# Nanobody variants against a Desulfoluna Hpt domain

Target sequence: MDLKAIGEDLGLEESEFLEIVELFLETAEADITRLKQAIDGHDMQTLTEAAHSLKGSAGNLGFTEIYRLSKEIETAAREHTLDSLGPVLDSIETLKGDIQDALNAKTA

Starting nanobody (VHH): QLQLVESGGGLVQAGGSLRLSCTASGSVRLAGWFRQGPGKEREFVAVINWAGTFIYYVDSVKGRFTISRDNAKNTLYLQMNSLKSEDTAVYYCAALRLRPRGPNYWGKGTRVTVSS

Computed backbone of the complex, before any changes:
Amino acid sequence: MDLKAIGEDLGLEESEFLEIVELFLETAEADITRLKQAIDGHDMQTLTEAAHSLKGSAGNLGFTEIYRLSKEIETAAREHTLDSLGPVLDSIETLKGDIQDALNAKTA
Amino acid sequence: QLQLVESGGGLVQAGGSLRLSCTASGSVRLAGWFRQGPGKEREFVAVINWAGTFIYYVDSVKGRFTISRDNAKNTLYLQMNSLKSEDTAVYYCAALRLRPRGPNYWGKGTRVTVSS
């Protein structure tokens, strides 16, 4: 994952983008926690809100696969189809981990 | 030490507008607004880079809120239009910094109350 290149596509210096990535990782962790709790509790309103939030943040920062997966969860919540969300959420967590690793490599 | 002072909060009817200001004691590269509603955790609202070329909003405020800055005055703004009751919160100005375990800087907050 090339955080410098992603940030340049947004018109950001590397240091600015890394600060935004750190903010994203914090908010994404909170959103993922809400997604897990909402799936477990069958709370469709919270599920929709958390997916929508994660979709928005990921899309604005150019994390297109997290955007796509979050949109899938949002659609599933509106259709009340929760059966296949486990693998979707697992993929989001893996991608978030990849972003965290890339950030750590830039700040170590 | 960087200091941030927010102003412009108040009571407003739903559908109304407010403009928040934040004056910093020094230059701030990446600046943003956060808010904390009653019984809720602090949440992200908006961020703007130094050049004003990257602006990002939480989805719930897109199209209603506009972040801007005046670098000559070290001042950050949040224009809030079409206010809703769920926008009721203490609004915090933040200077975002990246470094290992380095702190962000926060203002003391300004209260916004949106009445139905």

The target is a signal transduction histidine kinase phosphotransfer (Hpt) domain from Desulfoluna. Its largely helical site combines hydrophobic residues (Leu10, Leu12, Ile20, Leu23) with acidic ones (Glu13, Glu16, Glu19, Glu22, Glu26).

All structures and outcomes come from computational predictions assessed at the interface, not from measurements. Numbering runs sequentially along each chain rather than by an antibody scheme. Each trial makes substitutions in the binder and is compared with the working design, the best so far.

## Trial 1: Phe54→Leu

Phe54 rests against target Leu10, Leu12 and Ile20. Carrying leucine instead, the complex appears far less stable than the starting one. No reliable binding pose emerges; leucine may be too small to fill this hydrophobic patch.

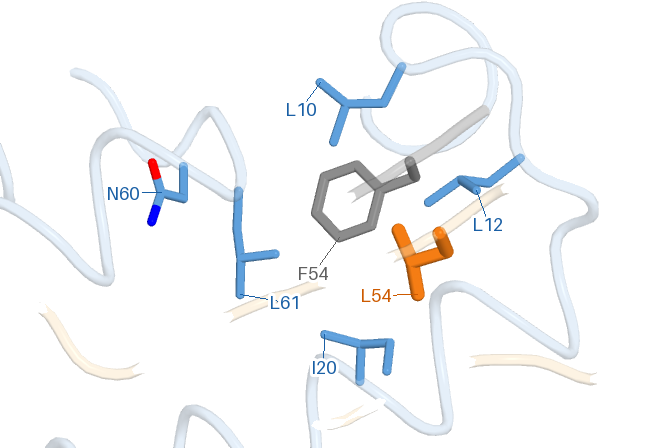
Phe54→Leu (old side chain gray, new orange), with target Leu10, Leu12 and Ile20 in blue. Only one of the repeated predictions is pictured each time, with dashes for its possible hydrogen bonds; the description keeps to bonds found in a majority of the models.

## Trial 2: Arg97→Phe

Arg97 grazes target Glu19 and Glu22. The phenylalanine mutant should bind less avidly than the working design. Its placement is uncertain, but a positive charge plausibly suits these glutamates even without close contact.

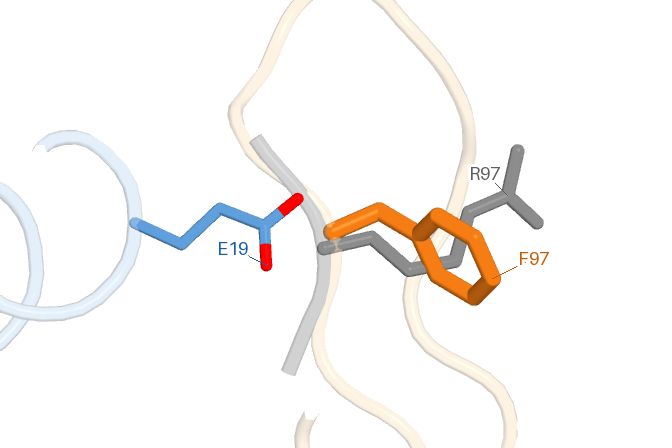
Arg97→Phe beside target Glu19.

## Trial 3: Thr53→Glu and Tyr56→Thr

Thr53 just reaches target Gly11, while Tyr56 lies against target Ser57 and Asn60. Together, the substitutions leave the binder's predicted hold much looser. The model cannot place this variant confidently. Lost aromatic packing or added negative charge could be responsible.

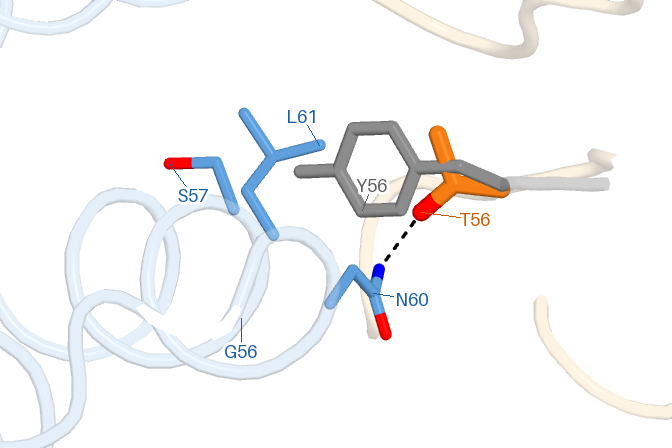
Tyr56→Thr near target Ser57, Asn60 and Leu61.

## Trial 4: Pro100→Ser

Pro100 brushes target Thr107. Serine here greatly helps computed binding and joins the working design.

Its own contact stays marginal, but others shift. Binder Arg29 gains a salt bridge to target Glu19, and binder Trp50 and Arg99 gain backbone hydrogen bonds to target Glu16 and Glu22, respectively. Binder Leu98 loses its backbone hydrogen bond to Glu19. Removing the rigid proline may let the loop settle more favorably.

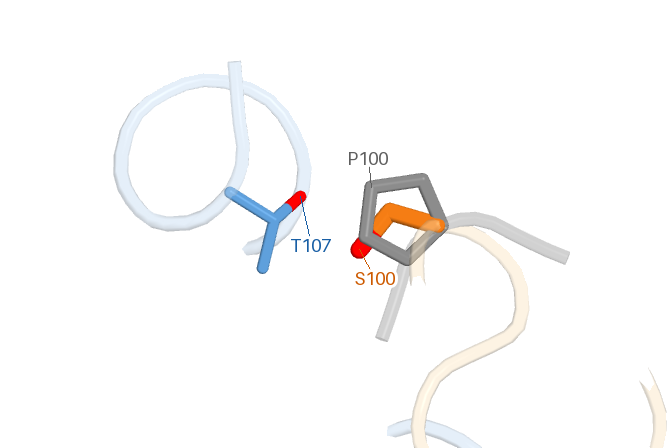
Pro100→Ser beside target Thr107.

## Trial 5: Phe54→Arg

Phe54 now sits against target Leu12, Ile20 and Leu61. Arginine is expected to leave the binder binding far less tightly. No dependable pose results. Since leucine also fares poorly, the patch seems to favor a large aromatic group over a charged or smaller one.

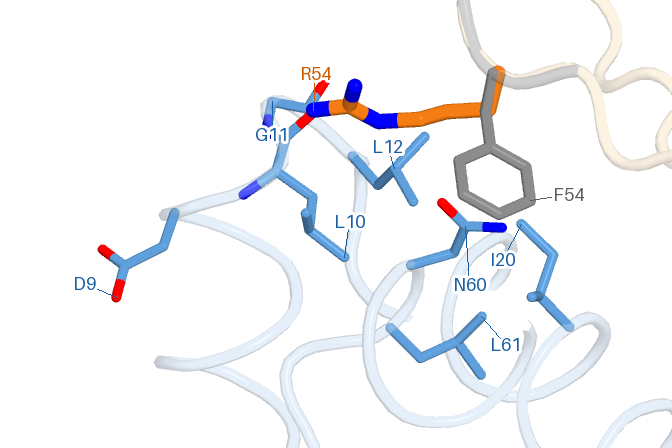
Phe54→Arg overlaid on the working design's pose, with target Leu12, Ile20 and Leu61.

## Trial 6: Val47→Tyr, Thr53→Asp and Arg99→Tyr

Val47 meets target Leu23, and Thr53 has no persistent partner. Arg99 lies against target Glu22, shares a backbone hydrogen bond with it and forms a salt bridge with target Glu26. With all three substitutions, the modelled complex appears far less stable. Its geometry is unresolved, so crowding at Leu23, the added acid and the lost salt bridge all remain possible causes.

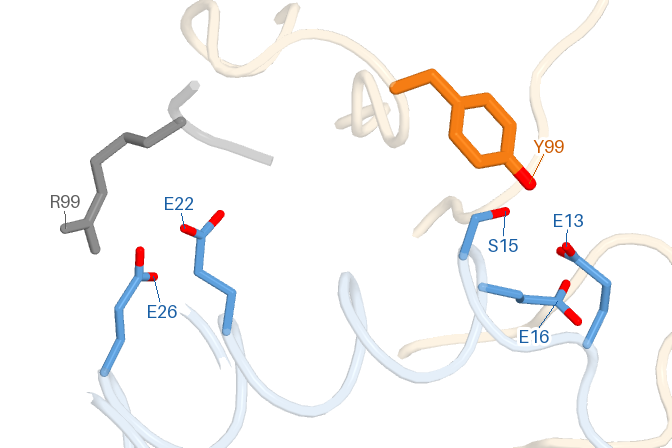
Arg99→Tyr overlaid on the working design's pose, with target Glu22 and Glu26.

## Trial 7: Ile55→Thr and Arg99→Lys

Ile55 makes no lasting target contact, while Arg99 engages target Glu22 and Glu26. The double mutant should bind more avidly, and both substitutions carry forward. Lys99 keeps arginine's contacts, Thr55 gains none, and binder Arg29 loses its salt bridge to target Glu19. These contacts do not explain the gain.

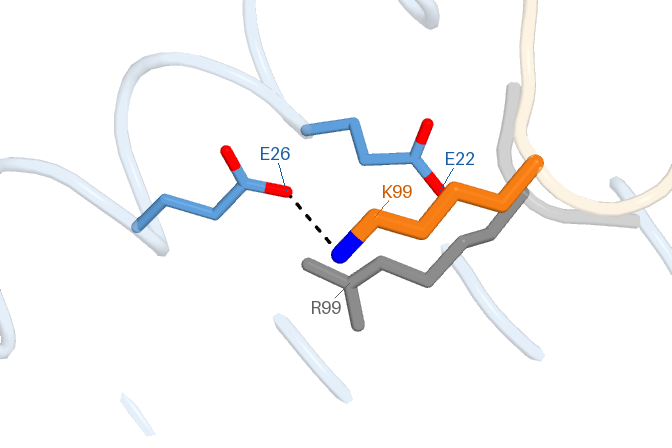
Arg99→Lys with target Glu22 and Glu26.

## Trial 8: Phe54→Val and Leu98→Asn

Phe54 covers target Leu10, Leu12 and Ile20, and Leu98 nestles among target Leu18, Glu19, Glu22 and Thr107. The substitutions leave the modelled hold far looser, with no trustworthy pose. Both remove nonpolar surface, a likely cause, though their shares cannot be separated.

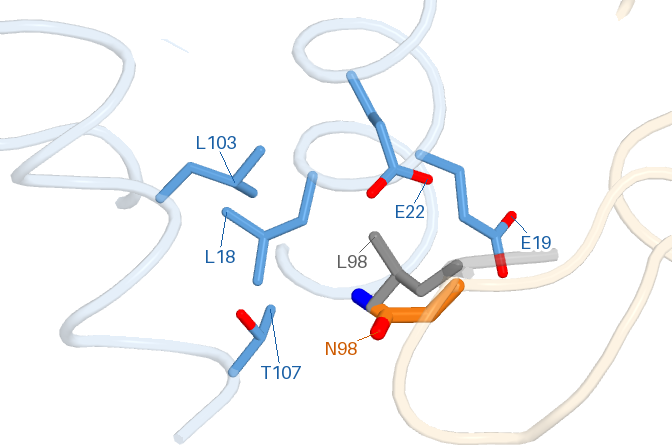
Leu98→Asn overlaid on the working design's pose, with target Leu18, Glu19, Glu22 and Thr107.

## Trial 9: Leu30→His

Leu30 leans on target Glu19 and Ile20. Histidine neither clearly helps nor hurts predicted binding, so leucine stays.

His30 keeps both contacts, reaches target Glu16 and hydrogen bonds to Glu19. Binder Val47 and Tyr56 gain contact with Ile20, while binder Arg29 loses a hydrogen bond to target Ser15. The cost of partly burying a polar ring may offset the gains.

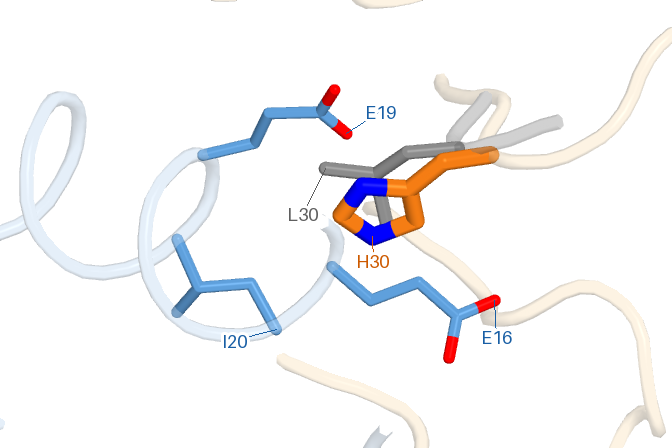
Leu30→His with target Glu16, Glu19 and Ile20.

## Trial 10: Arg29→Trp

Arg29 forms a salt bridge with target Glu13 and a hydrogen bond with target Ser15. By prediction, tryptophan probably leaves the binder binding far less tightly. Its contacts cannot be assigned, but a bulky, uncharged ring may fit this polar edge poorly.

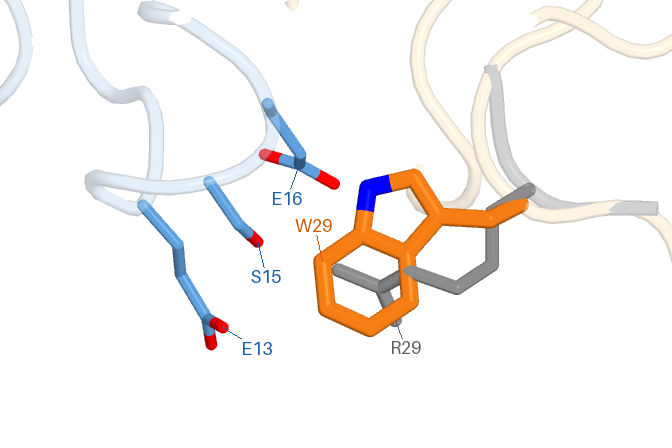
Arg29→Trp near target Glu13, Ser15 and Glu16.

## Trial 11: Tyr56→Gly

Tyr56 lies across target Ser57, Asn60 and Leu61. Carrying glycine, the modelled complex appears less stable. Gly56 only skims Asn60, suggesting that the ring supplies useful packing against this helix.

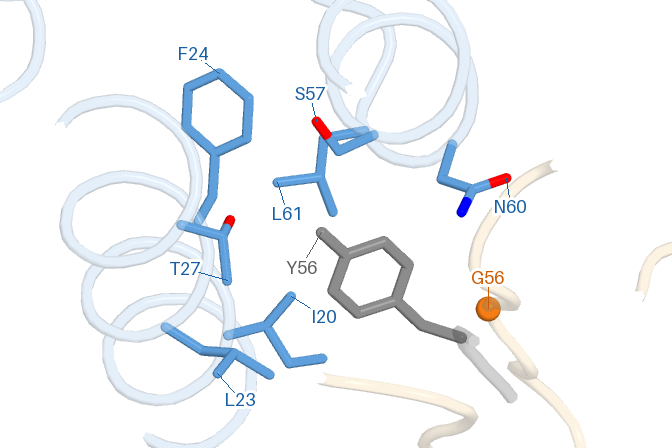
Tyr56→Gly with target Ile20, Ser57, Asn60 and Leu61.

## Trial 12: Trp50→Pro

Trp50 makes a backbone hydrogen bond to target Glu16. The proline mutant should bind about as the working design does, and is not kept. Pro50 trades that bond for packing against Glu16, and binder Arg29 regains its salt bridge to target Glu19. The indole ring seems dispensable.

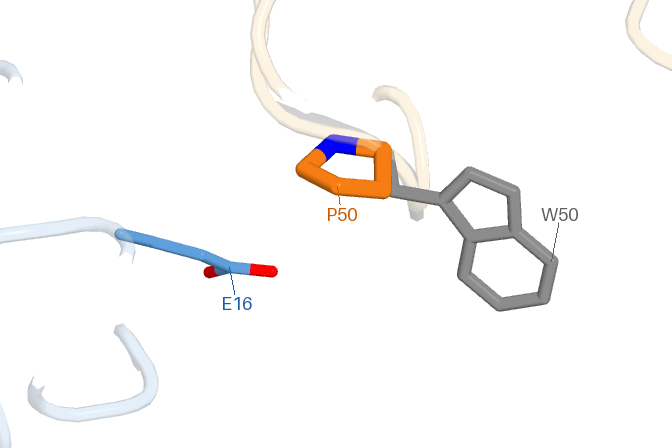
Trp50→Pro beside target Glu16.

## Trial 13: Lys99→Arg

Lys99 has packing and a backbone hydrogen bond with target Glu22, plus a salt bridge with target Glu26. Restoring arginine leaves the predicted hold about as it was, so lysine stays.

Arg99 loses the packing but keeps both polar links. Either cation seems to serve, which points to Ile55→Thr as the likelier source of the gain in trial 7.

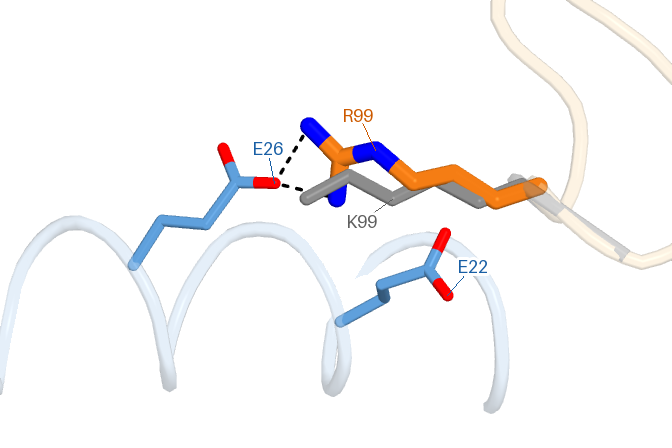
Lys99→Arg with target Glu22 and Glu26.

## Trial 14: Trp50→Lys

Trp50 still meets target Glu16 through a backbone hydrogen bond. Lysine helps computed binding and enters the working design. The bond persists, while binder Arg29 loses its salt bridge to target Glu13. No new contact explains the gain, though extra positive charge may suit the acidic surroundings.

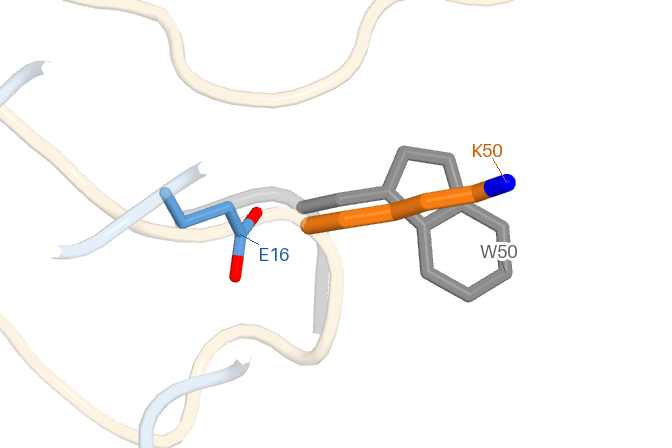
Trp50→Lys beside target Glu16.

## Trial 15: Asn49→His, Lys99→Tyr and Ser100→Ala

Asn49 rests on target Leu12, Lys99 engages target Glu22 and Glu26, and Ser100 grazes target Thr107. The substitutions are expected to leave the binder binding far less tightly. No convincing pose is found. As in trial 6, tyrosine removes the charge facing Glu26, but neither trial isolates that effect.

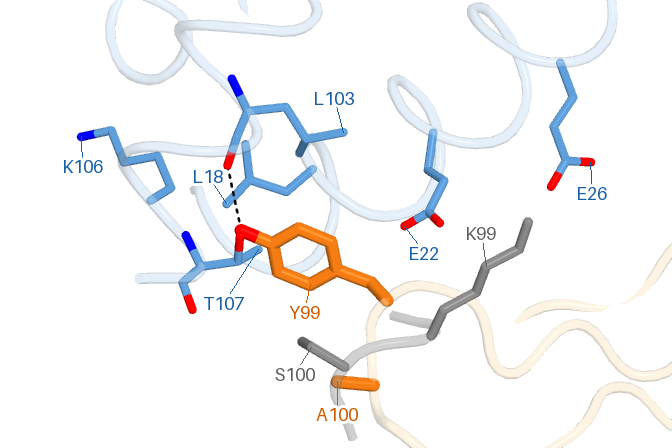
Lys99→Tyr and Ser100→Ala near target Glu22, Glu26 and Thr107.

## Trial 16: Val28→Ser, Ala31→Leu and Leu96→Pro

Val28 and Ala31 have no consistent target contact, and Leu96 brushes target Glu19. Carrying all three substitutions, the modelled complex appears more stable, and they are kept.

Ser28 and Leu31 still lack steady partners, Pro96 lightly meets target Glu19 and Leu23, and binder Tyr56 loses contact with Leu23. Binder Lys50 gains a salt bridge to target Glu13. Altered loop shape may be responsible, but no single substitution can be credited.

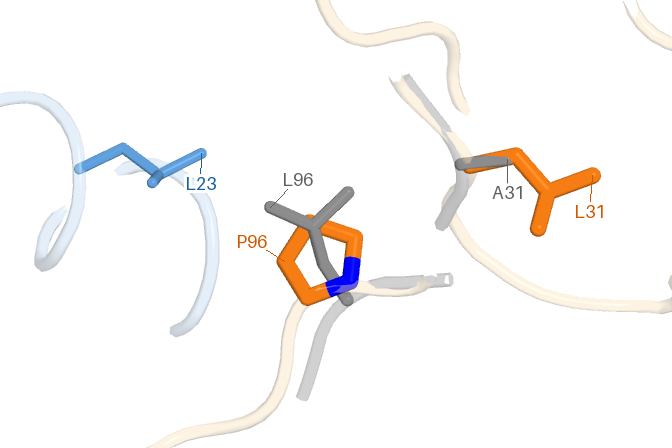
Leu96→Pro and Ala31→Leu with target Leu23.

## Trial 17: Pro96→Glu

Pro96 sits just within reach of target Glu19 and Leu23. The glutamate mutant should bind less avidly, so proline stays.

Glu96 grazes only Glu19. Binder Leu98 loses its packing against target Leu18 and Glu19, and target Glu13 switches its salt bridge from binder Lys50 to Arg29. Arg29 also hydrogen bonds to target Ser15, and binder Leu30 reaches target Glu16. Repulsion from Glu19 may displace the loop carrying Leu98.

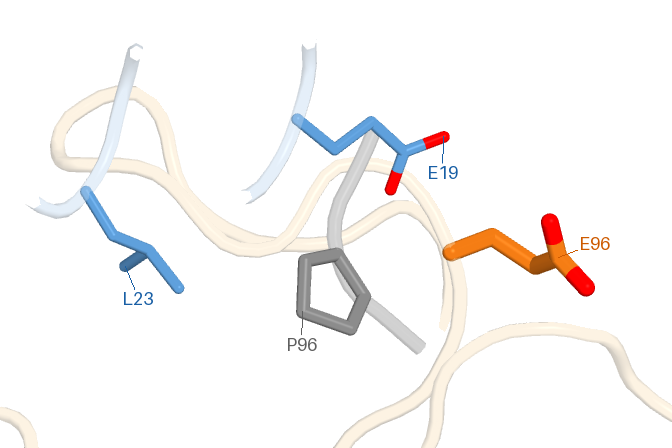
Pro96→Glu with target Glu19 and Leu23.

## The final design

The overall best is the trial 16 variant, predicted to bind far better than the start. It carries Val28→Ser, Ala31→Leu, Trp50→Lys, Ile55→Thr, Leu96→Pro, Arg99→Lys and Pro100→Ser, and its interface is modelled with confidence.

Final sequence: QLQLVESGGGLVQAGGSLRLSCTASGSSRLLGWFRQGPGKEREFVAVINKAGTFTYYVDSVKGRFTISRDNAKNTLYLQMNSLKSEDTAVYYCAAPRLKSRGPNYWGKGTRVTVSS

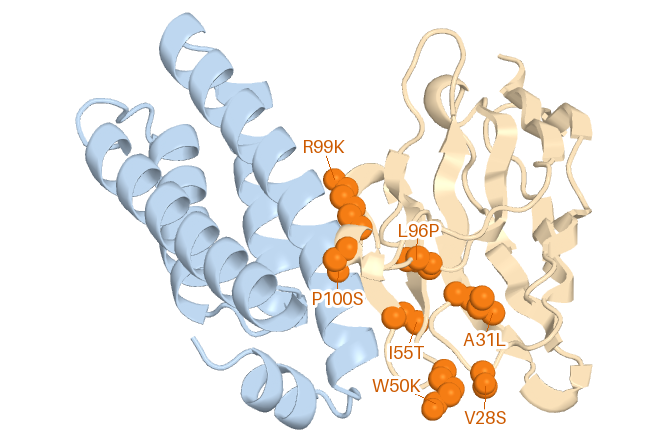
The final complex, with the target pale blue, the binder pale orange and side chains differing from the start as orange spheres.

## What this target wants from a binder

The predictions favor an aromatic center, with binder Phe54 on target Leu10, Leu12, Ile20 and Leu61, and binder Tyr56 on target Ile20, Ser57, Asn60 and Leu61. Nonpolar packing extends outward, although these positions are not tested singly: binder Phe34, Phe44 and Val47 meet target Leu23, and binder Leu98 covers target Leu18, Glu19 and Glu22.

Facing the acidic residues, they favor positive charge: lysine at binder position 50 near target Glu13 and Glu16, and lysine or arginine at 99 opposite target Glu26. Serine is strongly preferred to proline at binder position 100 despite minimal contact, while position 30 accepts leucine or histidine.

On the binder, the predictions argue against shrinking or charging Phe54, removing the Tyr56 ring, replacing Arg29 or Arg97 with aromatics, and placing an acid at position 96.